Biochemist: Which surface of the target does the binder cover?

Structural biologist: The modelled site is a set of beta strands and an adjoining loop on small ribosomal subunit protein eS24, from a Candidatus Bathyarchaeota archaeon. Every structure and change in binding here is computed, not measured.

Biochemist: The target sequence is: MRWLALKINVISNKRNELLKRNEVIFSISHNGSPTPSRIEVRREIARILKVDAERVYIRKIESVTGAAASIGEAHIYDSQDQAEIIEPEHIIRRNTQQNKGG

The binder, a nanobody, starts as: QVQLQESGGGLVQAGGSLRLSCAASGSGSGLLSVGWYRQAPGKQRELVAHSMVGGIYQYADSVKGRFTISRDNAKNTVYLQMNSLKPEDTAVYYCNAQDFGRGGPSKEYWGQGTQVTVSS

Predicted structure:
């Protein structure tokens, strides 16, 4: 993964104070590689926004028809504890436990 | 709901130029990805060029250096400048847009297509 760098651009970053999270829309250019995994995207979003990866939850990633590019949505909570209260369990599982049954 | 209207197609001699326009209208003002695809008779539809917000552009190898996509966000319009046209560029050209539905499914829209015919 590191030798094929993901090009991620943050399109919008909106604050939701009621849910104590930031709601991010982003784009990915794949640089000729396959669609990246949620784990890879989660780590890169965390790096770009300078937050701990445990605060980042990828909601969806959808490919652009016929292109090596994708658009996605992420929620960045103020803490992992806040995410576990608010984020649906299936989203949490896809972001933290995708090694089996995925 | 987004509606896409292509214009600018037509008949042109090899080596000539055309500029296609795709105007978007409707309630989906947050179009994050727009692009041009083409389909020649008996062939699969292929990406020609696409533009994503954030200044990201991609082109099919067959059109690099000859075609340029641009967008005017104030007018919700996407252009495809086609230079040095070849008979192989003959196809119906379709505009495509993807409206990323926040918190829900995204929606993909297609125009009706505009014919480009390049004669030798």
């Amino acid at each position: 993964m590191r030798w094929l760098a993901l090009k991620i651009n943050v399109i919008s970053n909106k604050r939701n104070e009621l849910l104590k999270r930031n709601e991010v829309i982003f784009s990915i250019s794949h640089n000729g590689s396959p669609t990246p995994s949620r784990i890879e995207v989660r780590r890169e979003i965390a790096r770009i926004l300078k937050v701990d990866a445990e605060r980042v939850y990828i909601r969806k990633i959808e490919s652009v028809t016929g292109a090596a590019a994708s658009i996605g949505e992420a929620h960045i909570y103020d803490s992992q504890d806040q995410a576990e209260i608010i984020e649906p369990e299936h989203i949490i599982r896809r972001n933290t436990q995708q090694n089996k049954g995925g | 709901q987004v509606q896409l209207q292509e214009s600018g197609g037509g008949l042109v001699q090899a080596g000539g130029s055309l500029r296609l326009s795709c105007a978007a209208s409707g309630s989906g003002s947050g179009l994050l990805s727009v692009g041009w695809y083409r389909q020649a008779p008996g062939k699969q539809r292929e990406l020609v060029a696409h533009s994503m917000v954030g200044g990201i552009y991609q082109y099919a190898d067959s059109v690099k250096g000859r075609f340029t996509i641009s967008r005017d966000n104030a007018k919700n319009t996407v252009y495809l400048q086609m230079n040095s046209l070849k008979p192989e560029d003959t196809a119906v050209y379709y505009c495509n847009a993807q409206d990323f539905g926040r918190g829900g499914p995204s929606k993909e829209y297609w125009g009706q297509g505009t014919q480009v015919t390049v004669s030798s």

Numbering runs sequentially along each chain, with no antibody scheme, and all swaps are in the binder. If L32->K + M52->G + G104->S + E108->Y were the only difference from the start, would predicted binding remain the same?

Structural biologist: The start has no reliable placement on the target, so its contacts are unknown. But no, predicted binding would decrease. This candidate cannot be placed either, and the start remains the working design.

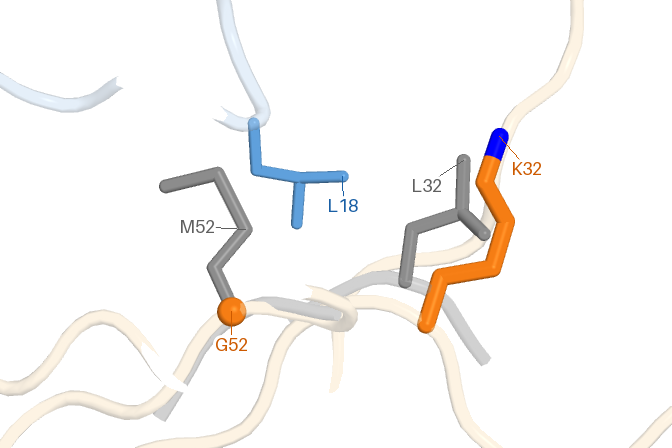
M52->G + L32->K is shown with target L18, with old side chains gray, new ones orange and target residues blue. Each close-up shows one of several predicted models, with close polar atoms joined by dashes; the text goes by what most predictions agree on, which may be fewer bonds.

Biochemist: Does S33->Y + M52->T + Q58->F leave computed affinity intact?

Structural biologist: No, predicted affinity drops. CDR1 and CDR2, the first two binding loops, each gain an aromatic ring, but no clear binding mode emerges.

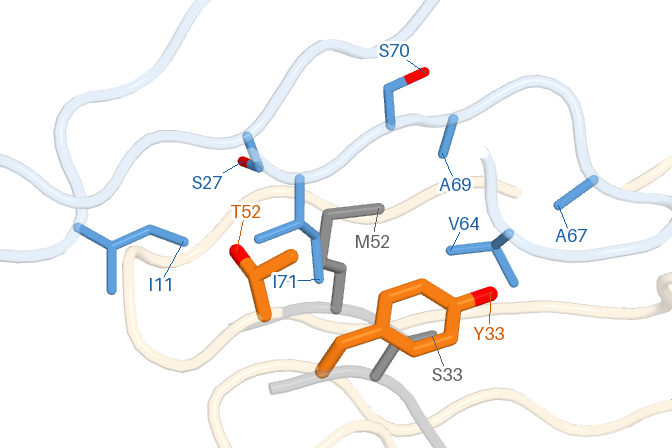
M52->T + S33->Y is shown with target I11, S27, V64 and I71.

Biochemist: What does Q58->I + R102->G + S106->L mean for predicted target engagement?

Structural biologist: Probably weaker engagement. Two polar side chains turn hydrophobic and CDR3 loses a positive charge, but no dependable structure explains the result.

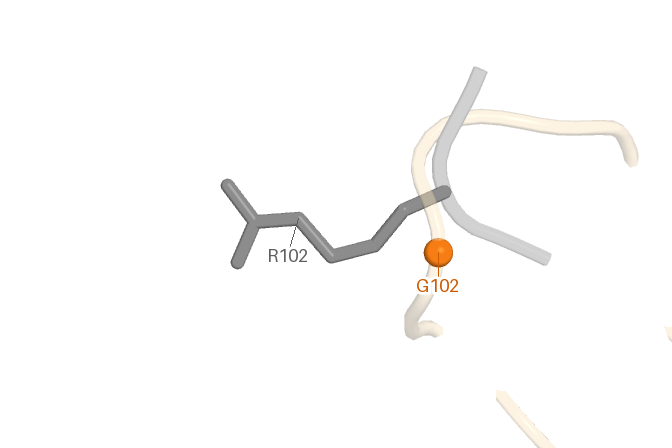
R102->G is shown with no target residue near enough to draw.

Biochemist: Is V53->L + G103->K + S106->H + E108->N likely to gain or lose affinity?

Structural biologist: Likely to lose it. CDR3 becomes more positive, and where it would sit remains uncertain.

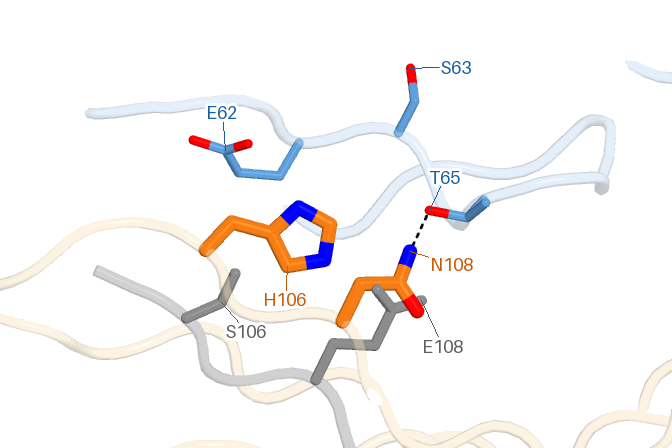
S106->H + E108->N is shown with target E62, S63 and T65.

Biochemist: Does M52->Y + I56->L + G104->S reduce modelled affinity?

Structural biologist: Yes, computed affinity seems to decrease. The swaps reshape two CDR2 side chains and remove a flexible CDR3 glycine, with no trustworthy contacts to interpret.

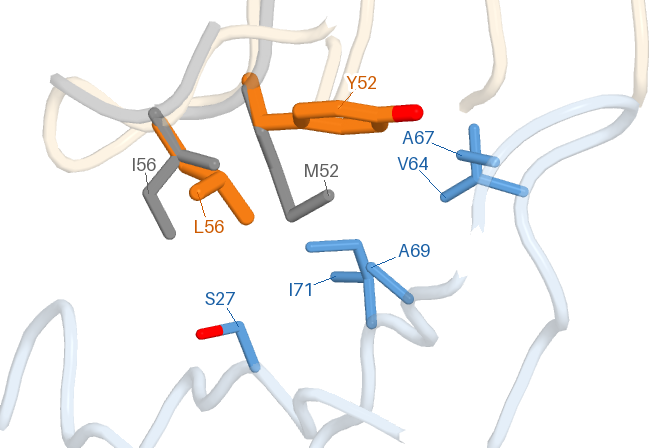
M52->Y + I56->L is shown with target S27, V64, A69 and I71.

Biochemist: Might S33->R + S106->L + E108->K be expected to bind more poorly?

Structural biologist: Yes, poorer binding is expected. The candidate is more positively charged, but its docking is too uncertain to blame the charge.

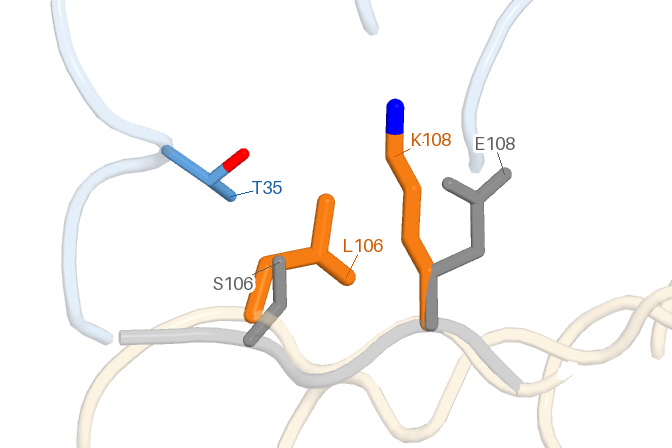
S106->L + E108->K is shown with target T35.

Biochemist: With I56->M + Q98->I + E108->Y as the only difference, would modelled binding remain the same?

Structural biologist: No, it is predicted to increase, and this becomes the working design. The binder now has a defined position. Its M56 rests against target S29, its I98 grazes target V64, and its Y108 hydrogen bonds to target E62. Replacing glutamate may remove repulsion from that acidic residue. However, E108->Y also appears in the first candidate, so the credit belongs to the set.

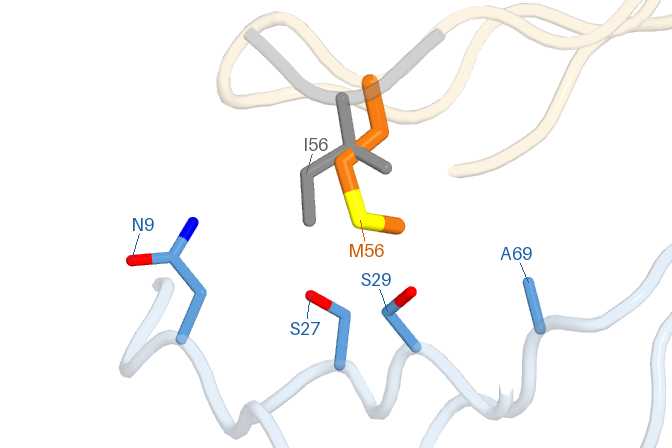
I56->M is shown with target N9, S27, S29 and A69.

Biochemist: Does M52->L + R102->D + G103->E + P105->Y leave that design's computed affinity intact?

Structural biologist: Binder M52 lies against target S27 and I71. In CDR3, R102 hydrogen bonds to target S12 and touches target I25 and the like-charged K14. The backbone of binder G103 bonds to target E73, and binder P105 brushes target K60. With these swaps predicted affinity drops, and the placement becomes uncertain. New acidic side chains near target E73 may be repelled.

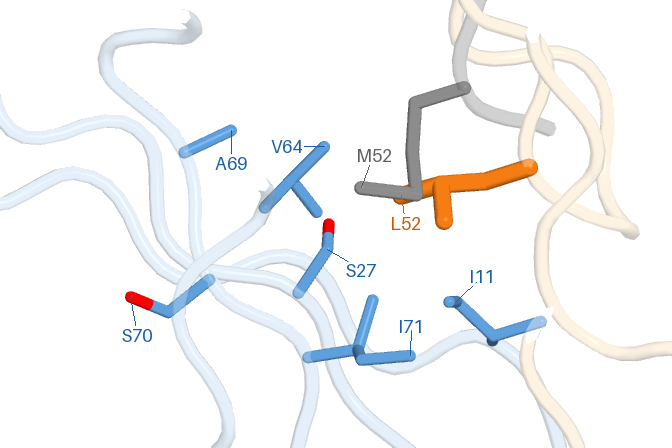
M52->L is shown with target S27, V64, A69 and I71.

Biochemist: What do you predict for M52->K + Q58->L + G103->Q + S106->E?

Structural biologist: Besides M52 and G103, this replaces binder Q58, which touches target A68 and hydrogen bonds to its backbone, and binder S106, which bonds to target K60 and E62. Engagement is probably much weaker, and no reliable arrangement remains. Lysine beside the target's hydrophobic I71 and glutamate beside its E62 are both plausible penalties.

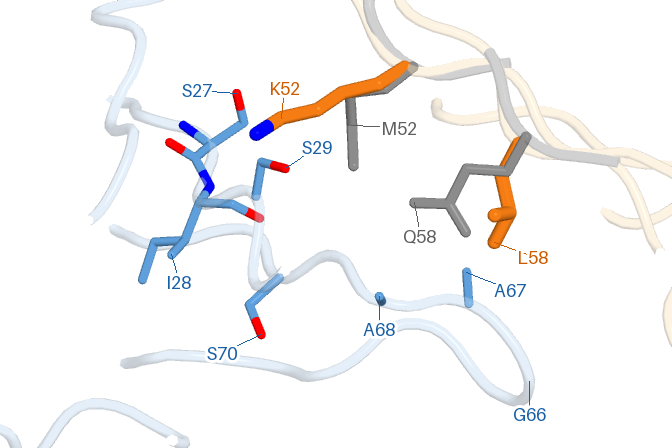
M52->K + Q58->L is shown with target S27, S29, A67 and A68.

Biochemist: Is M52->I + I98->V + P105->D + Y108->P likely to gain or lose affinity?

Structural biologist: At stake are the M52 packing, light contacts with target V64 and K60, and the tyrosine's bond to target E62. It is likely to lose affinity. Binder I52 still meets target S27 and I71, binder V98 meets target E62, and binder D105 skims target K60. Binder P108 only grazes E62, and despite new packing elsewhere, the contacts of binder Q58 with target A68 and binder R102 with target S12 disappear. The lost hydrogen bonds may outweigh the gains.

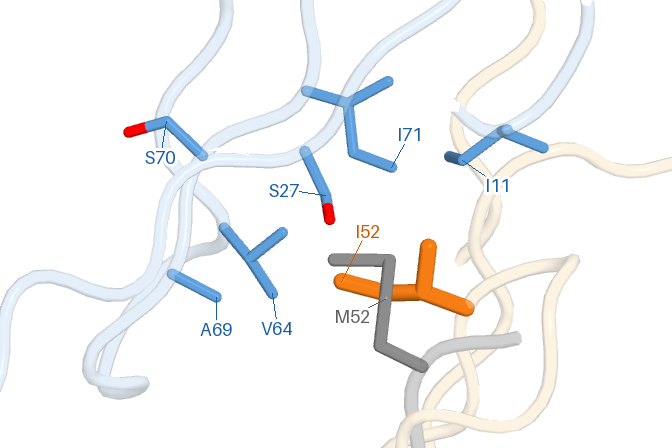
M52->I is shown with target S27, V64, A69 and I71.

Biochemist: Does V53->L + R102->E + G103->D + S106->L reduce predicted affinity?

Structural biologist: Binder V53 lightly touches target N9 and I11, while the other three supply hydrogen bonds to target S12, E73, K60 and E62. Yes, modelled affinity seems to decrease, and the new contacts are unclear. Both candidates with acids at binder positions 102 and 103 fare worse, consistent with repulsion near target E73.

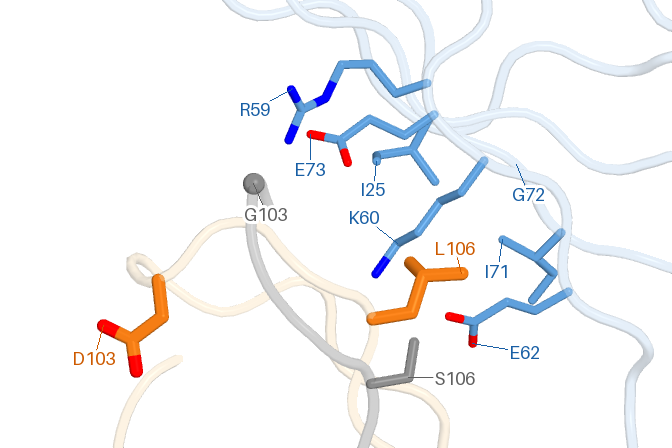
S106->L + G103->D is shown with target K60, E62, I71 and E73.

Biochemist: Might F100->I + G101->P + Y108->W be expected to bind more poorly?

Structural biologist: Binder F100 nestles among target I25, K60, E62, I71, G72 and E73. The backbone of binder G101 bonds to target K60, and binder Y108 to target E62. Yes, far poorer binding is expected, with no settled placement. Isoleucine may not cover the ring's footprint, proline restricts the backbone, and tryptophan lacks tyrosine's hydroxyl. Any of these could contribute.

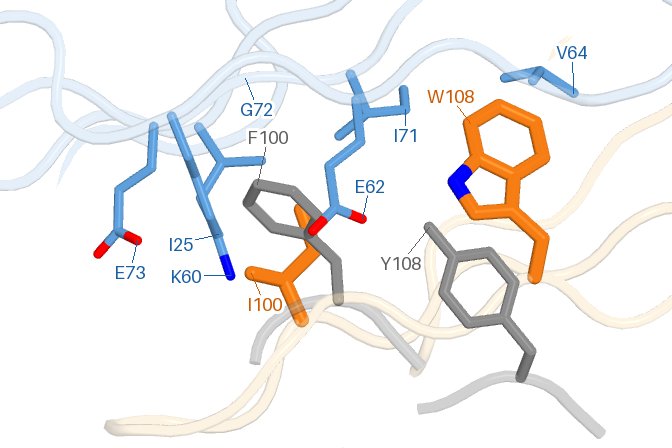
F100->I + Y108->W is shown with target I25, K60, E62 and I71.

Biochemist: F100->W + G101->L + S106->D replaces that same ring and glycine, plus the serine bonded to target K60 and E62. Would computed binding remain the same?

Structural biologist: No, predicted binding would fall sharply, and the contacts cannot be trusted. Tryptophan may be too large, the loop may need glycine's flexibility, or aspartate may repel target E62.

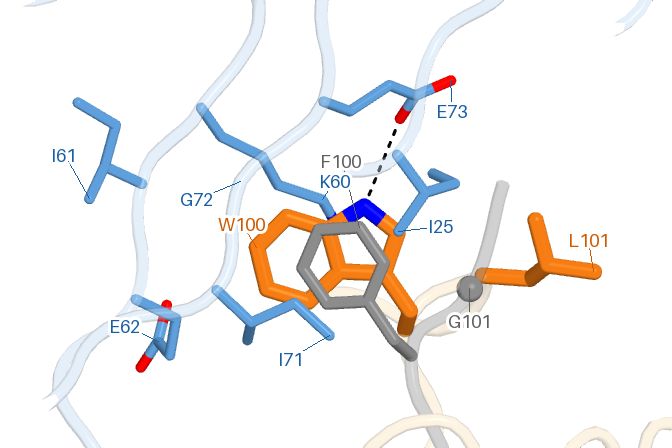
F100->W + G101->L is shown with target I25, K60, E62 and I71.

Biochemist: Does M52->F + Q58->V + P105->G + S106->L leave modelled affinity intact?

Structural biologist: The methionine touches target S27 and I71, the proline brushes target K60, and the glutamine and serine bond to target A68, K60 and E62. Predicted affinity actually increases greatly, making this the working design. Binder F52 keeps the methionine's partners and adds target V64 and A69, while binder L106 presses against target E62, V64 and I71. Binder V58 just reaches target S29 and A69, and binder G105 skims target E62.

Elsewhere, binder L32 gains target I25, binder Y37 gains target T65, and binder V53 forms a backbone hydrogen bond with target N9. Binder H50, F100 and G101 lose their contacts with target V64, E73 and K60, respectively. Covering the target's hydrophobic V64 and I71 plausibly outweighs the lost hydrogen bonds. Still, S106->L also occurs in three losing candidates, and a ring at position 52 in another, so the combination seems to matter.

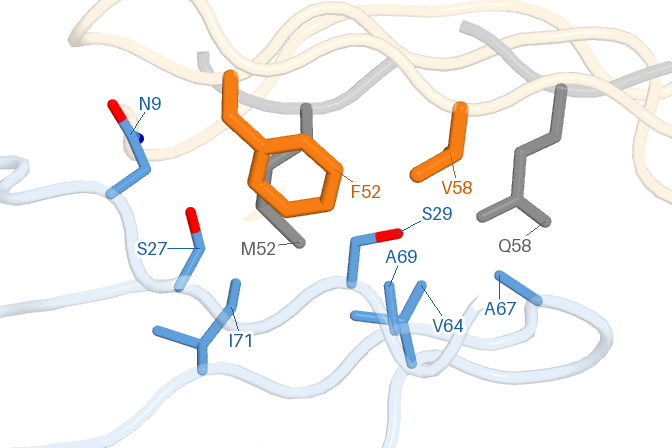
M52->F + Q58->V is shown with target S27, S29, V64, A69 and I71.

Biochemist: What would L32->Y + F52->R + G55->S + Y108->T do to predicted engagement?

Structural biologist: Binder L32 sits against target I11, I25 and I71, with F52 covering the patch just described. Binder G55 grazes target N9, and binder Y108 now lies against target T65 and hydrogen bonds to it. Engagement is probably far weaker, with no dependable placement. Arginine would put a charge on a largely hydrophobic patch, and threonine may be too short to reach T65.

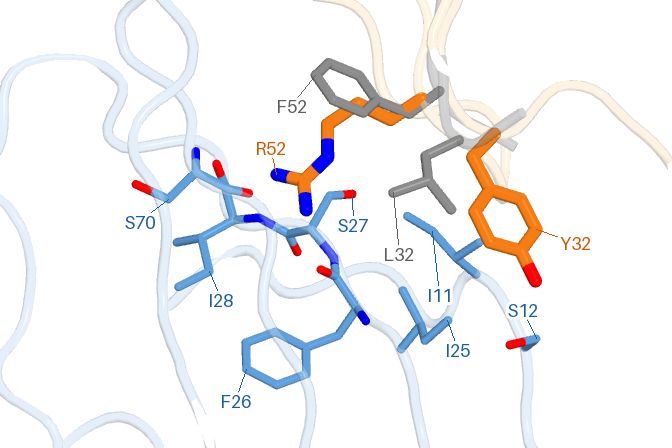
F52->R + L32->Y is shown with target I11, I25 and S27.

Biochemist: Is L32->I + F100->V + G105->L likely to gain or lose affinity?

Structural biologist: Binder L32 touches those three isoleucines, binder F100 meets target I25, K60, I71 and G72, and binder G105 skims target E62. A large loss is predicted. Binder I32 keeps target I11 and I71 but loses I25, and binder V100 scarcely reaches I25 and I71. Binder L105 only brushes target K60 and E62, and binder F52 loses target A69. The loss probably reflects thinner hydrophobic packing.

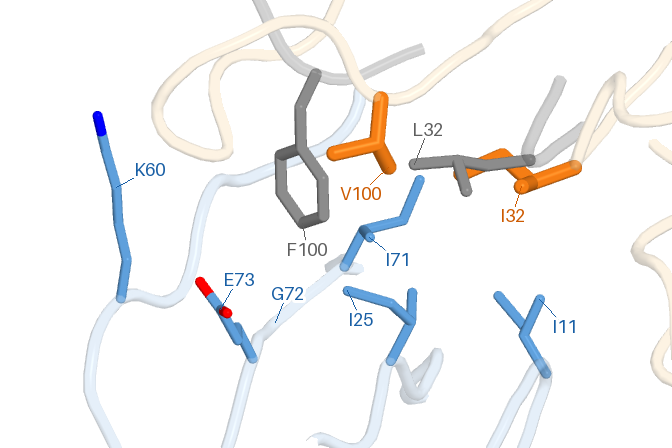
F100->V + L32->I is shown with target I11, I25, K60 and I71.

Biochemist: Which design is best overall?

Structural biologist: The one carrying I56->M + Q98->I + E108->Y together with M52->F + Q58->V + P105->G + S106->L. It is predicted to bind far better than the start, through a confidently modelled interface.

Its sequence is: QVQLQESGGGLVQAGGSLRLSCAASGSGSGLLSVGWYRQAPGKQRELVAHSFVGGMYVYADSVKGRFTISRDNAKNTVYLQMNSLKPEDTAVYYCNAIDFGRGGGLKYYWGQGTQVTVSS

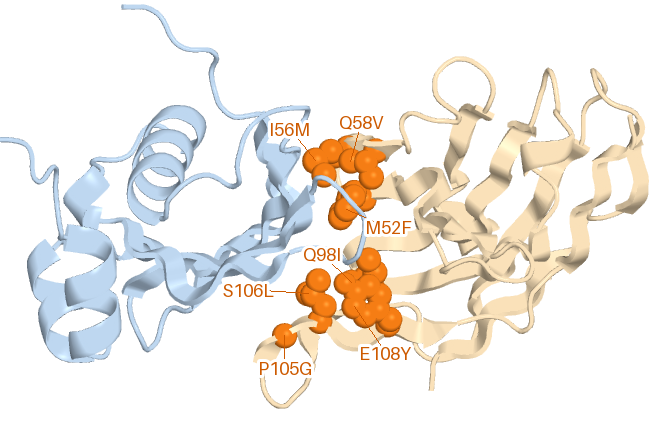
The final complex is shown with the target pale blue, the binder pale orange and side chains that differ from the start as orange spheres.

Biochemist: So what does this target want from a binder?

Structural biologist: The predictions favor hydrophobic coverage of its strands. Binder leucines at 32 and 106 and phenylalanines at 52 and 100 surround target I71, and between them reach target I11, I25 and V64. Binder I98 adds packing on V64, the flexible M56 lies across target N9 and S27 to S29, and binder V53 touches target I11 while making a backbone bond with N9. At the target's loop, tyrosines suit T65: binder Y108 and framework Y37 both touch it and hydrogen bond to it, while framework L47 covers target G66 and A67.

The predictions disfavor candidates with a positive charge at binder position 52, acids at 102, 103 or 106, or replacements for L32, F100, G101 or Y108. No swap appears alone, so each preference is an inference from combinations.